# Recognition of a Clostridium LuxR family regulator by a nanobody

The target is a LuxR family transcriptional regulator from Clostridium.

Target sequence: MDGTSKKQIIKEYKQREIEMGIIRIYNTITGYCFVDISNNLYKPFEGIKFQLELGRFKSKQLQKDWNIYGQEPFKFDVVEKLKIDEDATNKQDKDDLEELLQLWISSQGENLKLYD

Starting nanobody sequence: QVQLQESGGGLVQPGGSLRLSCAASGFTFSDYIMSWVRQAPGEGREWVSYIGRSDRVKYYADSVKGRFTIARDNVKNTLYLLMDSLKSDDTAVYYCARLELDPGRGYATPKVDVWGQGTQVTVSS

Computed backbone of the complex, before any changes:
Amino acid sequence: MDGTSKKQIIKEYKQREIEMGIIRIYNTITGYCFVDISNNLYKPFEGIKFQLELGRFKSKQLQKDWNIYGQEPFKFDVVEKLKIDEDATNKQDKDDLEELLQLWISSQGENLKLYD
Amino acid sequence: QVQLQESGGGLVQPGGSLRLSCAASGFTFSDYIMSWVRQAPGEGREWVSYIGRSDRVKYYADSVKGRFTIARDNVKNTLYLLMDSLKSDDTAVYYCARLELDPGRGYATPKVDVWGQGTQVTVSS
């Protein structure tokens, strides 16, 4: 067995999982959704769920519904991904993610119901 | 005098290809998100594709994905739509459109603030 550690193999695997994109939290009862950019799609909802359980999430409307319905009726997914560009700066990545979000919203039409 | 002028439309057979061009003038082209919108006879306008200021930000309607390619040349101030594998359902007037992007509330539907005059694409056997 060569000296390559499980730690190194896991690190290389996790580097392949670092992606960027648009996340969505969809309320299946009301049809409302929350969308936001994320510069790291590795477990992108854990921090959000933590804030919602503490009553501290930035969307007051989503926080209200979370308090009423609990987590069960909410679906969590990634709706778009941004292609990795090794030469892009963090600012360029953020700018591109913001544009991608705006275009995704535009593509959904008038049926889209968004939380603040 | 902001202007968008389309060209490159025409009559093609199913399976054929066309390249649409849109010449932009009167504004800083590279600062804007651009789009193609089409309108078939008797139908409303349908978004075809968007292109951001960055090469990474392109979006296509499901009906054209994999067949159409949006591109821009910021030196020549020109927007392109490369259309392959054309179908009769692609018959429409194609409009070049400049998108107003309002950064205030990220959830507002972006509006087109400048329309071109359109170019006819007809796909017929």
């Amino acid at each position: 067995m060569d000296g390559t550690s499980k730690k190194q193999i896991i690190k290389e695997y996790k580097q392949r999982e670092i992606e960027m994109g648009i996340i969505r939290i969809y309320n299946t009862i009301t049809g409302y959704c929350f969308v936001d950019i994320s510069n790291n799609l590795y477990k992108p909802f854990e921090g959000i769920k933590f804030q919602l359980e503490l009553g501290r999430f930035k969307s007051k409307q989503l926080q209200k519904d979370w308090n009423i319905y609990g987590q069960e009726p909410f679906k969590f997914d990634v709706v778009e991904k941004l292609k990795i560009d090794e030469d892009a700066t963090n600012k360029q990545d953020k700018d591109d993610l913001e544009e991608l979000l705006q275009l995704w919203i535009s593509s959904q039409g008038e049926n889209l119901k968004l939380y603040d | 005098q902001v202007q968008l002028q389309e060209s490159g439309g025409g009559l093609v057979q199913p399976g054929g290809s066309l390249r649409l061009s849109c010449a932009a003038s009167g504004f800083t082209f590279s600062d804007y998100i651009m789009s193609w919108v089409r309108q078939a006879p008797g139908e409303g306008r349908e978004w075809v594709s968007y292109i951001g200021r960055s090469d990474r930000v392109k979006y296509y309607a499901d009906s054209v994905k994999g067949r159409f390619t949006i591109a821009r040349d910021n030196v020549k101030n020109t927007l392109y739509l490369l259309m392959d594998s054309l179908k009769s359902d692609d018959t429409a007037v194609y409009y070049c459109a400049r998108l107003e992007l309002d950064p205030g509330r990220g959830y507002a539907t972006p509006k087109v603030d400048v329309w071109g005059q359109g170019t006819q694409v007809t796909v017929s056997s």

The structures and binding effects described here, however plausible, are computed predictions and not measurements.

## CDR2 and the target's acidic patch

The first variant changes binder Arg56 to Leu and Tyr107 to Pro. In the starting template, Arg56 forms salt bridges with target Asp93 and Asp96 and a hydrogen bond to the Lys83 backbone, while Tyr107 rests on target Leu114. Owing to these replacements, the predicted complex weakens greatly. No reliable binding pose emerges, so lost charge pairing is only a possible cause.

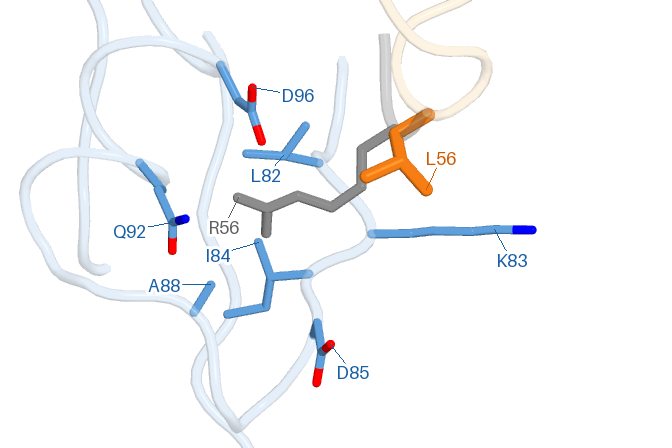
Binder Arg56 to Leu near target Lys83 and Asp96, with the old side chain gray, the new one orange and target residues blue. Only one of the repeated predictions is pictured each time, with dashes for its possible hydrogen bonds; the discussion ignores those that don't recur across predictions.

The next variant pairs binder Arg56 to Gln with Arg105 to Ser, at a position lacking steady target contact. Incorporating both is expected to reduce affinity sharply. The pose is uncertain, but glutamine, although polar, cannot reproduce arginine's salt bridges.

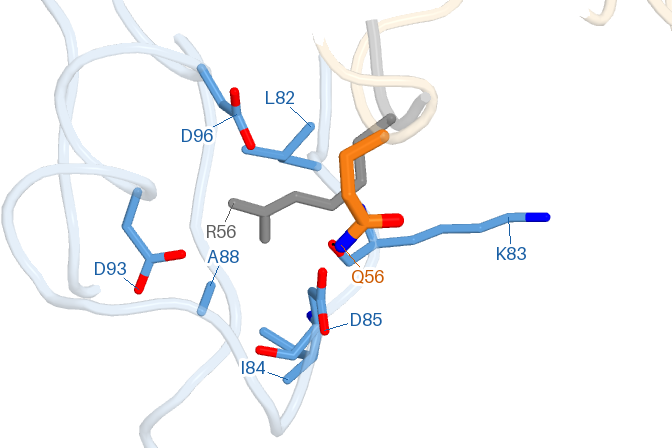
Binder Arg56 to Gln near target Asp93 and Asp96.

Binder Arg56 to Val comes with Pro110 to Ala, where the proline grazes target Gln102 and Ser106. This variant's predicted affinity decreases. Its placement is again unresolved; short, uncharged valine is probably a poor partner for the aspartates.

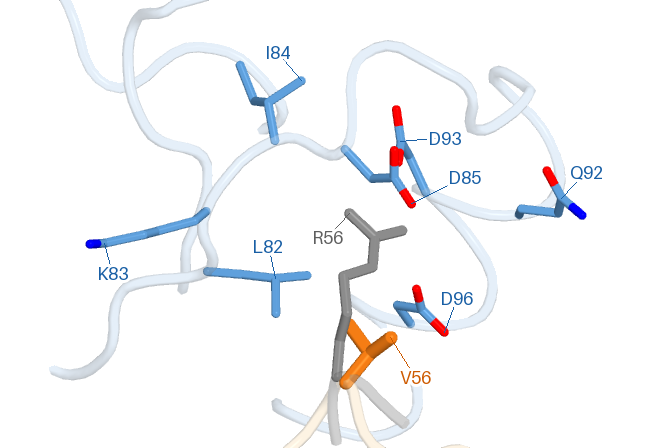
Binder Arg56 to Val near target Asp85, Asp93 and Asp96.

Another variant changes binder Tyr50 to Leu, Gly52 to His, Ser54 to Arg and Val57 to Arg. The original residues face the target helix bearing Asp96, Glu99, Leu100 and Leu103. These CDR2 replacements greatly weaken modelled binding, and the starting template stays. No dependable pose explains why, though crowding may outweigh any attraction from the added positive charge.

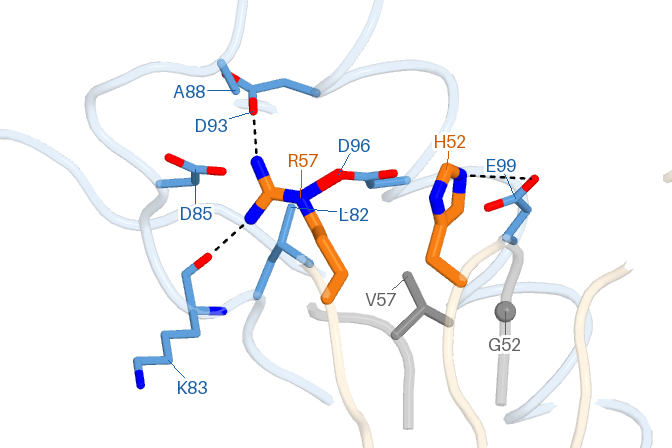
Binder Val57 to Arg and Gly52 to His near target Asp96 and Glu99.

## CDR3 and its CDR2 neighbours along the helix

Binder Asp55 to Pro, Leu101 to Ile and Tyr107 to Arg enter together. Of the old residues, only the tyrosine has a steady contact, with target Leu114. Owing to this combination, the predicted complex strengthens, and the variant becomes the template. Arg107 hydrogen-bonds to the target's Val35 backbone and lies against target Leu101 and Ile105. Its long stem and polar tip may suit this mixed surface, although the other replacements could help through loop shape.

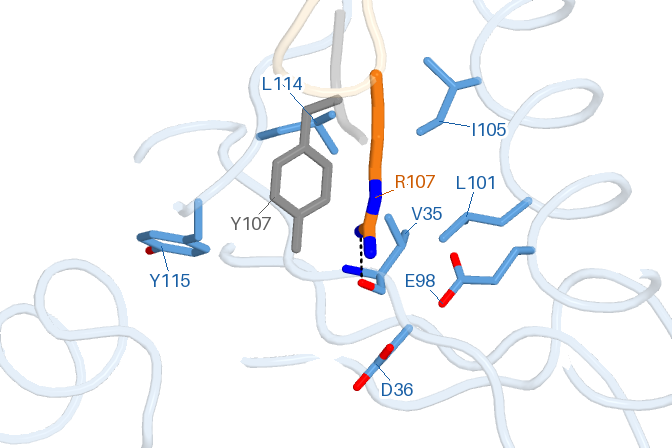
Binder Tyr107 to Arg near target Val35, Ile105 and Leu114.

Next come binder Ala108 to Pro and Pro110 to Leu. The alanine has no steady partner, and Pro110 leans on target Ser106. Incorporating the pair is predicted to boost affinity, and both are carried forward. Leu110 contacts target Gln102 and Ser106, with a backbone hydrogen bond to the serine, while Pro108 brushes Gln102. Wider coverage or a stiffer loop could account for the gain.

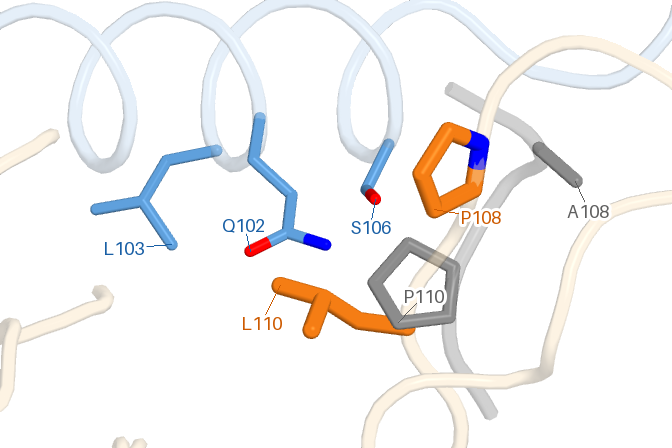
Binder Pro110 to Leu and Ala108 to Pro near target Gln102 and Ser106.

A further variant changes binder Gly52 to Val, Tyr59 to Ala and Arg107 back to Tyr. Gly52 skims target Glu99 and Leu103, Tyr59 covers target Glu80, Leu103 and Trp104 and hydrogen-bonds to Ser107, and Arg107 now only grazes the target. The variant's computed affinity drops steeply. Val52 meets target Glu99 and Tyr107 meets target Ile105 and Leu114, but Ala59 holds no contact, and binder Lys65 loses its salt bridge to target Glu80. Both the missing ring and the added bulk at position 52 may contribute.

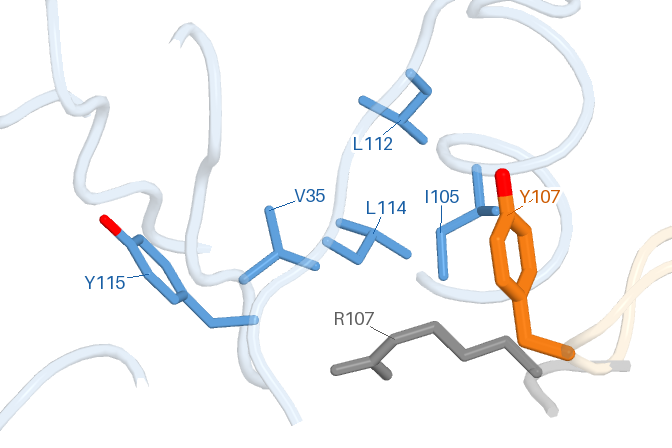
Binder Arg107 to Tyr near target Ile105 and Leu114.

Binder Lys58 to Thr, Pro103 to Glu, Leu110 to Pro and Asp113 to Glu follow. Among the old residues, only Leu110 makes substantial contact, at target Gln102 and Ser106. These loop replacements leave predicted binding about as it is and are not kept. Glu103 gains a hydrogen bond to target Gln102, perhaps offsetting the reduced contact at binder position 110.

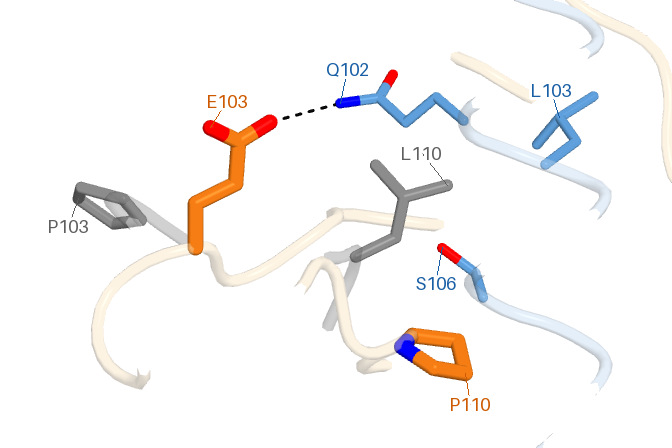
Binder Leu110 to Pro and Pro103 to Glu near target Gln102 and Ser106.

On the same template, binder Lys58 to Thr is paired with Leu110 to Ala; the lysine lightly touches target Leu100. Owing to these replacements, the modelled complex strengthens, giving a new template. Both new residues make only glancing contact, while binder Arg56 gains packing against target Lys83. The contacts do not clearly explain the improvement, but they suggest that leucine's bulk is dispensable.

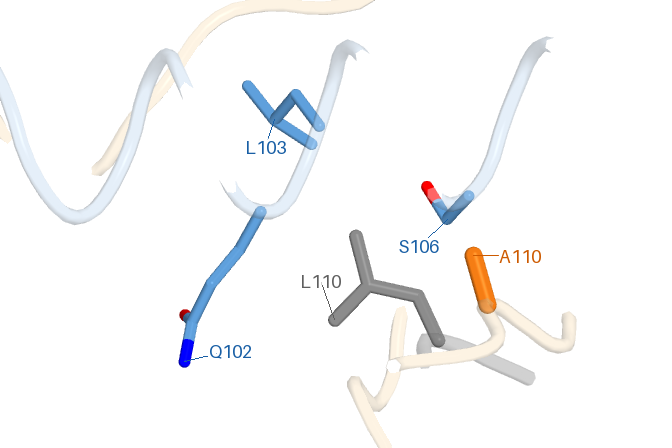
Binder Leu110 to Ala near target Gln102 and Ser106.

## The central face around CDR1 and CDR2

Binder Ser54 to Met accompanies Tyr59 to Thr. The serine hydrogen-bonds to target Asp96, and the tyrosine to target Ser107 and Gln108. Incorporating both is expected to leave affinity essentially unaltered, and the template is retained. Met54 lies against target Asp96, while Thr59 hydrogen-bonds to target Glu80 and touches Leu103. Together with new contacts to target Ser106, these may compensate for the ring.

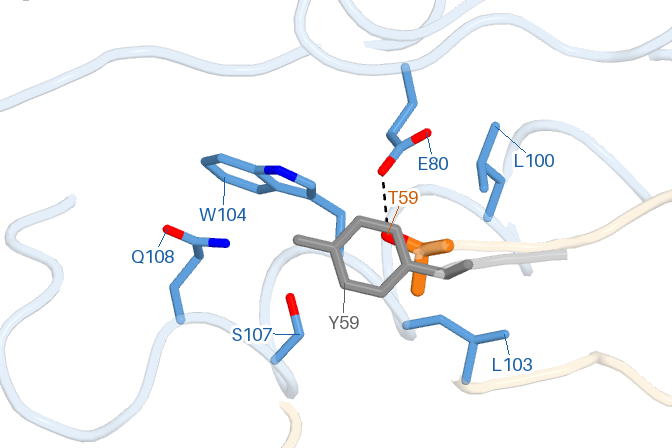
Binder Tyr59 to Thr near target Glu80, Leu103 and Ser107.

The following variant changes binder Tyr50 to Ser, Arg53 to Lys, Tyr59 to Phe and Arg107 to Leu. Tyr50 rests on target Leu103, Arg53 pairs with target Glu99, and Arg107 here bonds to the target backbone at Gly109 and Leu112. The variant's predicted affinity decreases. Ser50 loses contact, Lys53 forms no salt bridge, and Phe59 and Leu107 pack without hydrogen bonds. Even conservative replacements may therefore sacrifice useful polar geometry.

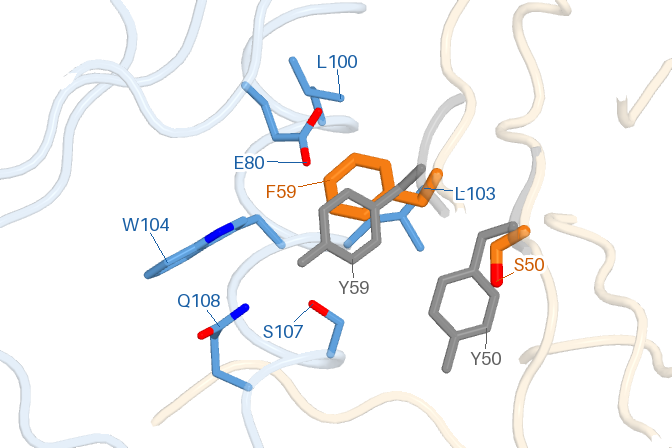
Binder Tyr59 to Phe and Tyr50 to Ser near target Leu103, Trp104 and Ser107.

Binder Ile33 to Asn and Gly52 to Asn both alter residues facing target Glu99 and Leu103. These polar replacements greatly weaken computed binding. Asn52 hydrogen-bonds to target Asp96 and Glu99, but the pose shifts, Asn33 scarcely reaches the target, and binder Arg53 loses its bonds to Glu99. A side chain at position 52 may push aside more than it adds.

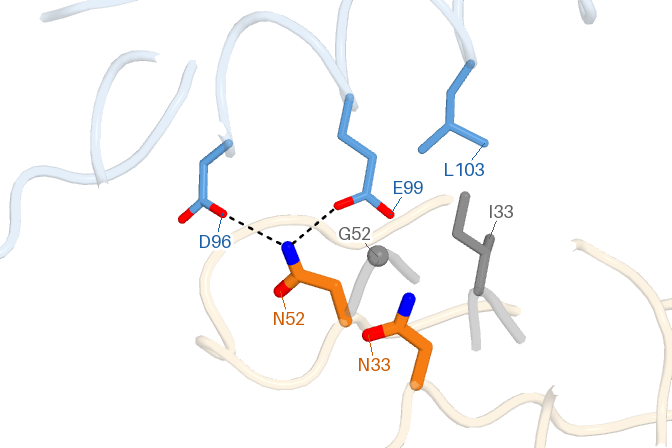
Binder Gly52 to Asn and Ile33 to Asn near target Asp96, Glu99 and Leu103.

Binder Arg56 to Met and Tyr59 to Ala replace partners of the target's aspartates and its Trp104, respectively. Owing to this pair, the predicted complex weakens. Met56 bonds to target Lys83 backbone to backbone but makes no salt bridges, and Ala59 only grazes target Glu80. Lost charge and lost packing probably both matter.

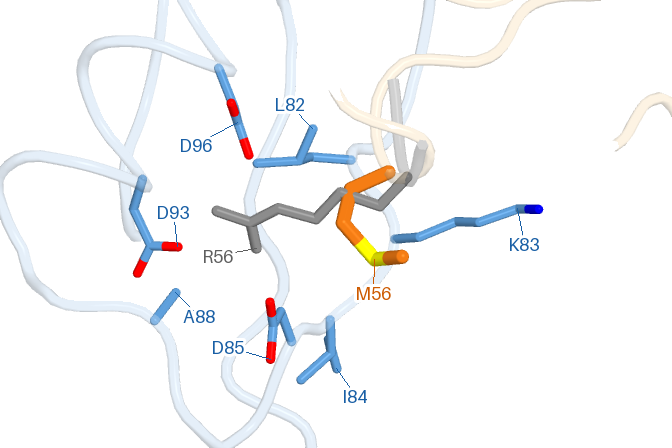
Binder Arg56 to Met near target Lys83, Asp85 and Asp96.

Binder Ile33 to Val, Tyr50 to Phe, Arg53 to Leu and Val57 to Thr alter the cluster over target Glu99 and Leu103. Incorporating them is predicted to reduce affinity. Thr57 adds a hydrogen bond to target Glu99, but Leu53 keeps only its backbone bond there, and binder Tyr59 loses its hydrogen bonds. The new contacts apparently fail to repay those losses.

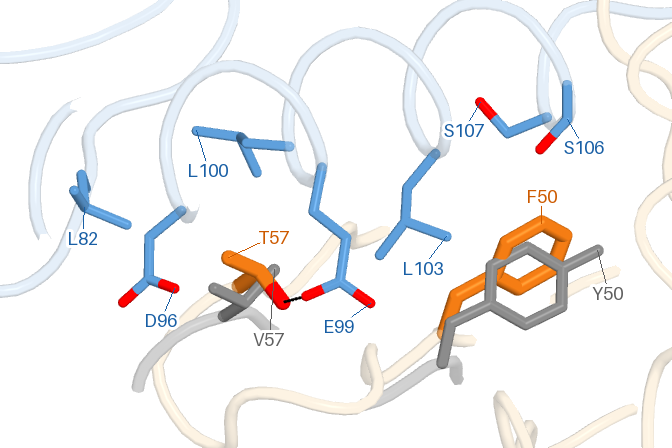
Binder Val57 to Thr and Tyr50 to Phe near target Glu99, Leu103 and Ser107.

Another variant combines binder Ile33 to Phe, Gly52 to Lys, Arg56 to Lys and Ile101 to Leu, whose original side chains or backbone line the target helix from Asp93 to Ser106. Its computed affinity falls sharply. Without a trustworthy pose, crowding at binder positions 33 and 52 remains a conjecture, and lysine at position 56 cannot be judged separately.

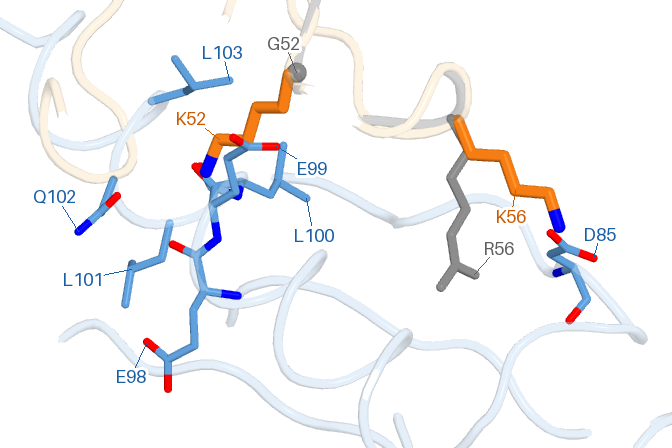
Binder Arg56 to Lys and Gly52 to Lys, laid onto the template's pose, near target Asp85 and Glu99.

Binder Arg56 to Phe, Thr58 to Val and Tyr59 to His span residues touching the target's aspartates, Glu80 and Trp104. These CDR2 replacements greatly weaken predicted binding. Phe56 lies along target Lys83 to Asp85, Val58 touches target Lys83, and His59 hydrogen-bonds to target Glu80. Even with new hydrogen bonds from binder Tyr50, these seem poor substitutes for the salt bridges and tyrosine packing.

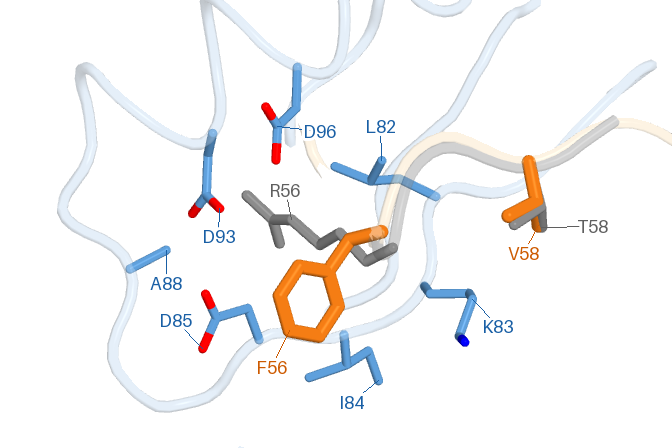
Binder Arg56 to Phe and Thr58 to Val near target Lys83, Ile84 and Asp85.

Binder Val57 to Met comes with Leu99 to Ile, Asp102 to Ile and Thr109 to Ala. Val57 sits on target Asp96, Glu99 and Leu100, whereas the others make little or no contact. Owing to these replacements, the modelled complex strengthens, and all are kept. Met57 additionally reaches target Leu82 and Leu103, and binder Tyr59 settles against target Leu100 and Leu103 while losing its bond to Gln108. Flexible methionine plausibly fills this leucine-lined patch better, though the CDR3 replacements may contribute indirectly.

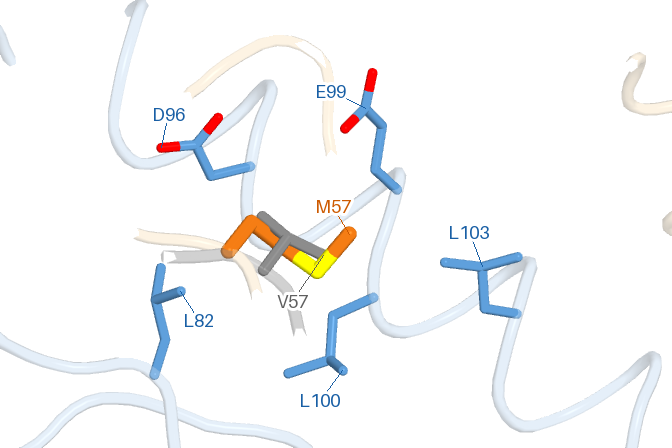
Binder Val57 to Met near target Leu82, Leu100 and Leu103.

## The assembled interface

This variant is the best overall and is predicted to bind far better than the starting nanobody.

Final sequence: QVQLQESGGGLVQPGGSLRLSCAASGFTFSDYIMSWVRQAPGEGREWVSYIGRSPRMTYYADSVKGRFTIARDNVKNTLYLLMDSLKSDDTAVYYCARIEIIPGRGRPAAKVDVWGQGTQVTVSS

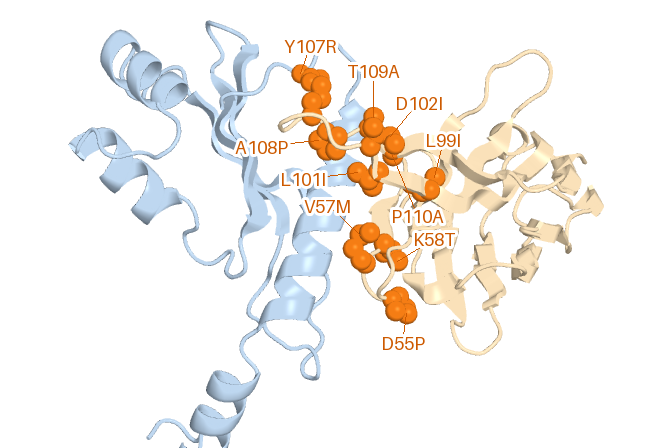
The final complex, with the target pale blue, the binder pale orange and side chains that differ from the start as orange spheres.

The predictions favor an interface carried by CDR2, with precisely placed positive charge: binder Arg56 against target Asp93 and Asp96, and binder Arg53 against target Glu99. Beside these, the target's leucines favor nonpolar packing from binder Ile33, Tyr50, Met57 and Tyr59. Position 59 appears to want both packing and a hydrogen bond, which tyrosine supplies and threonine also manages in one combination. In CDR3, the favored designs carry Arg107, which can reach the target backbone, along with Pro108 and a small Ala110.

The predictions argue against replacing binder Arg56, adding a side chain at Gly52 or trimming Tyr59 to alanine, since every variant doing so fares worse. Because the replacements all come in groups, each preference is an inference, but the pattern suggests that new contacts help most when they leave the existing salt bridges intact.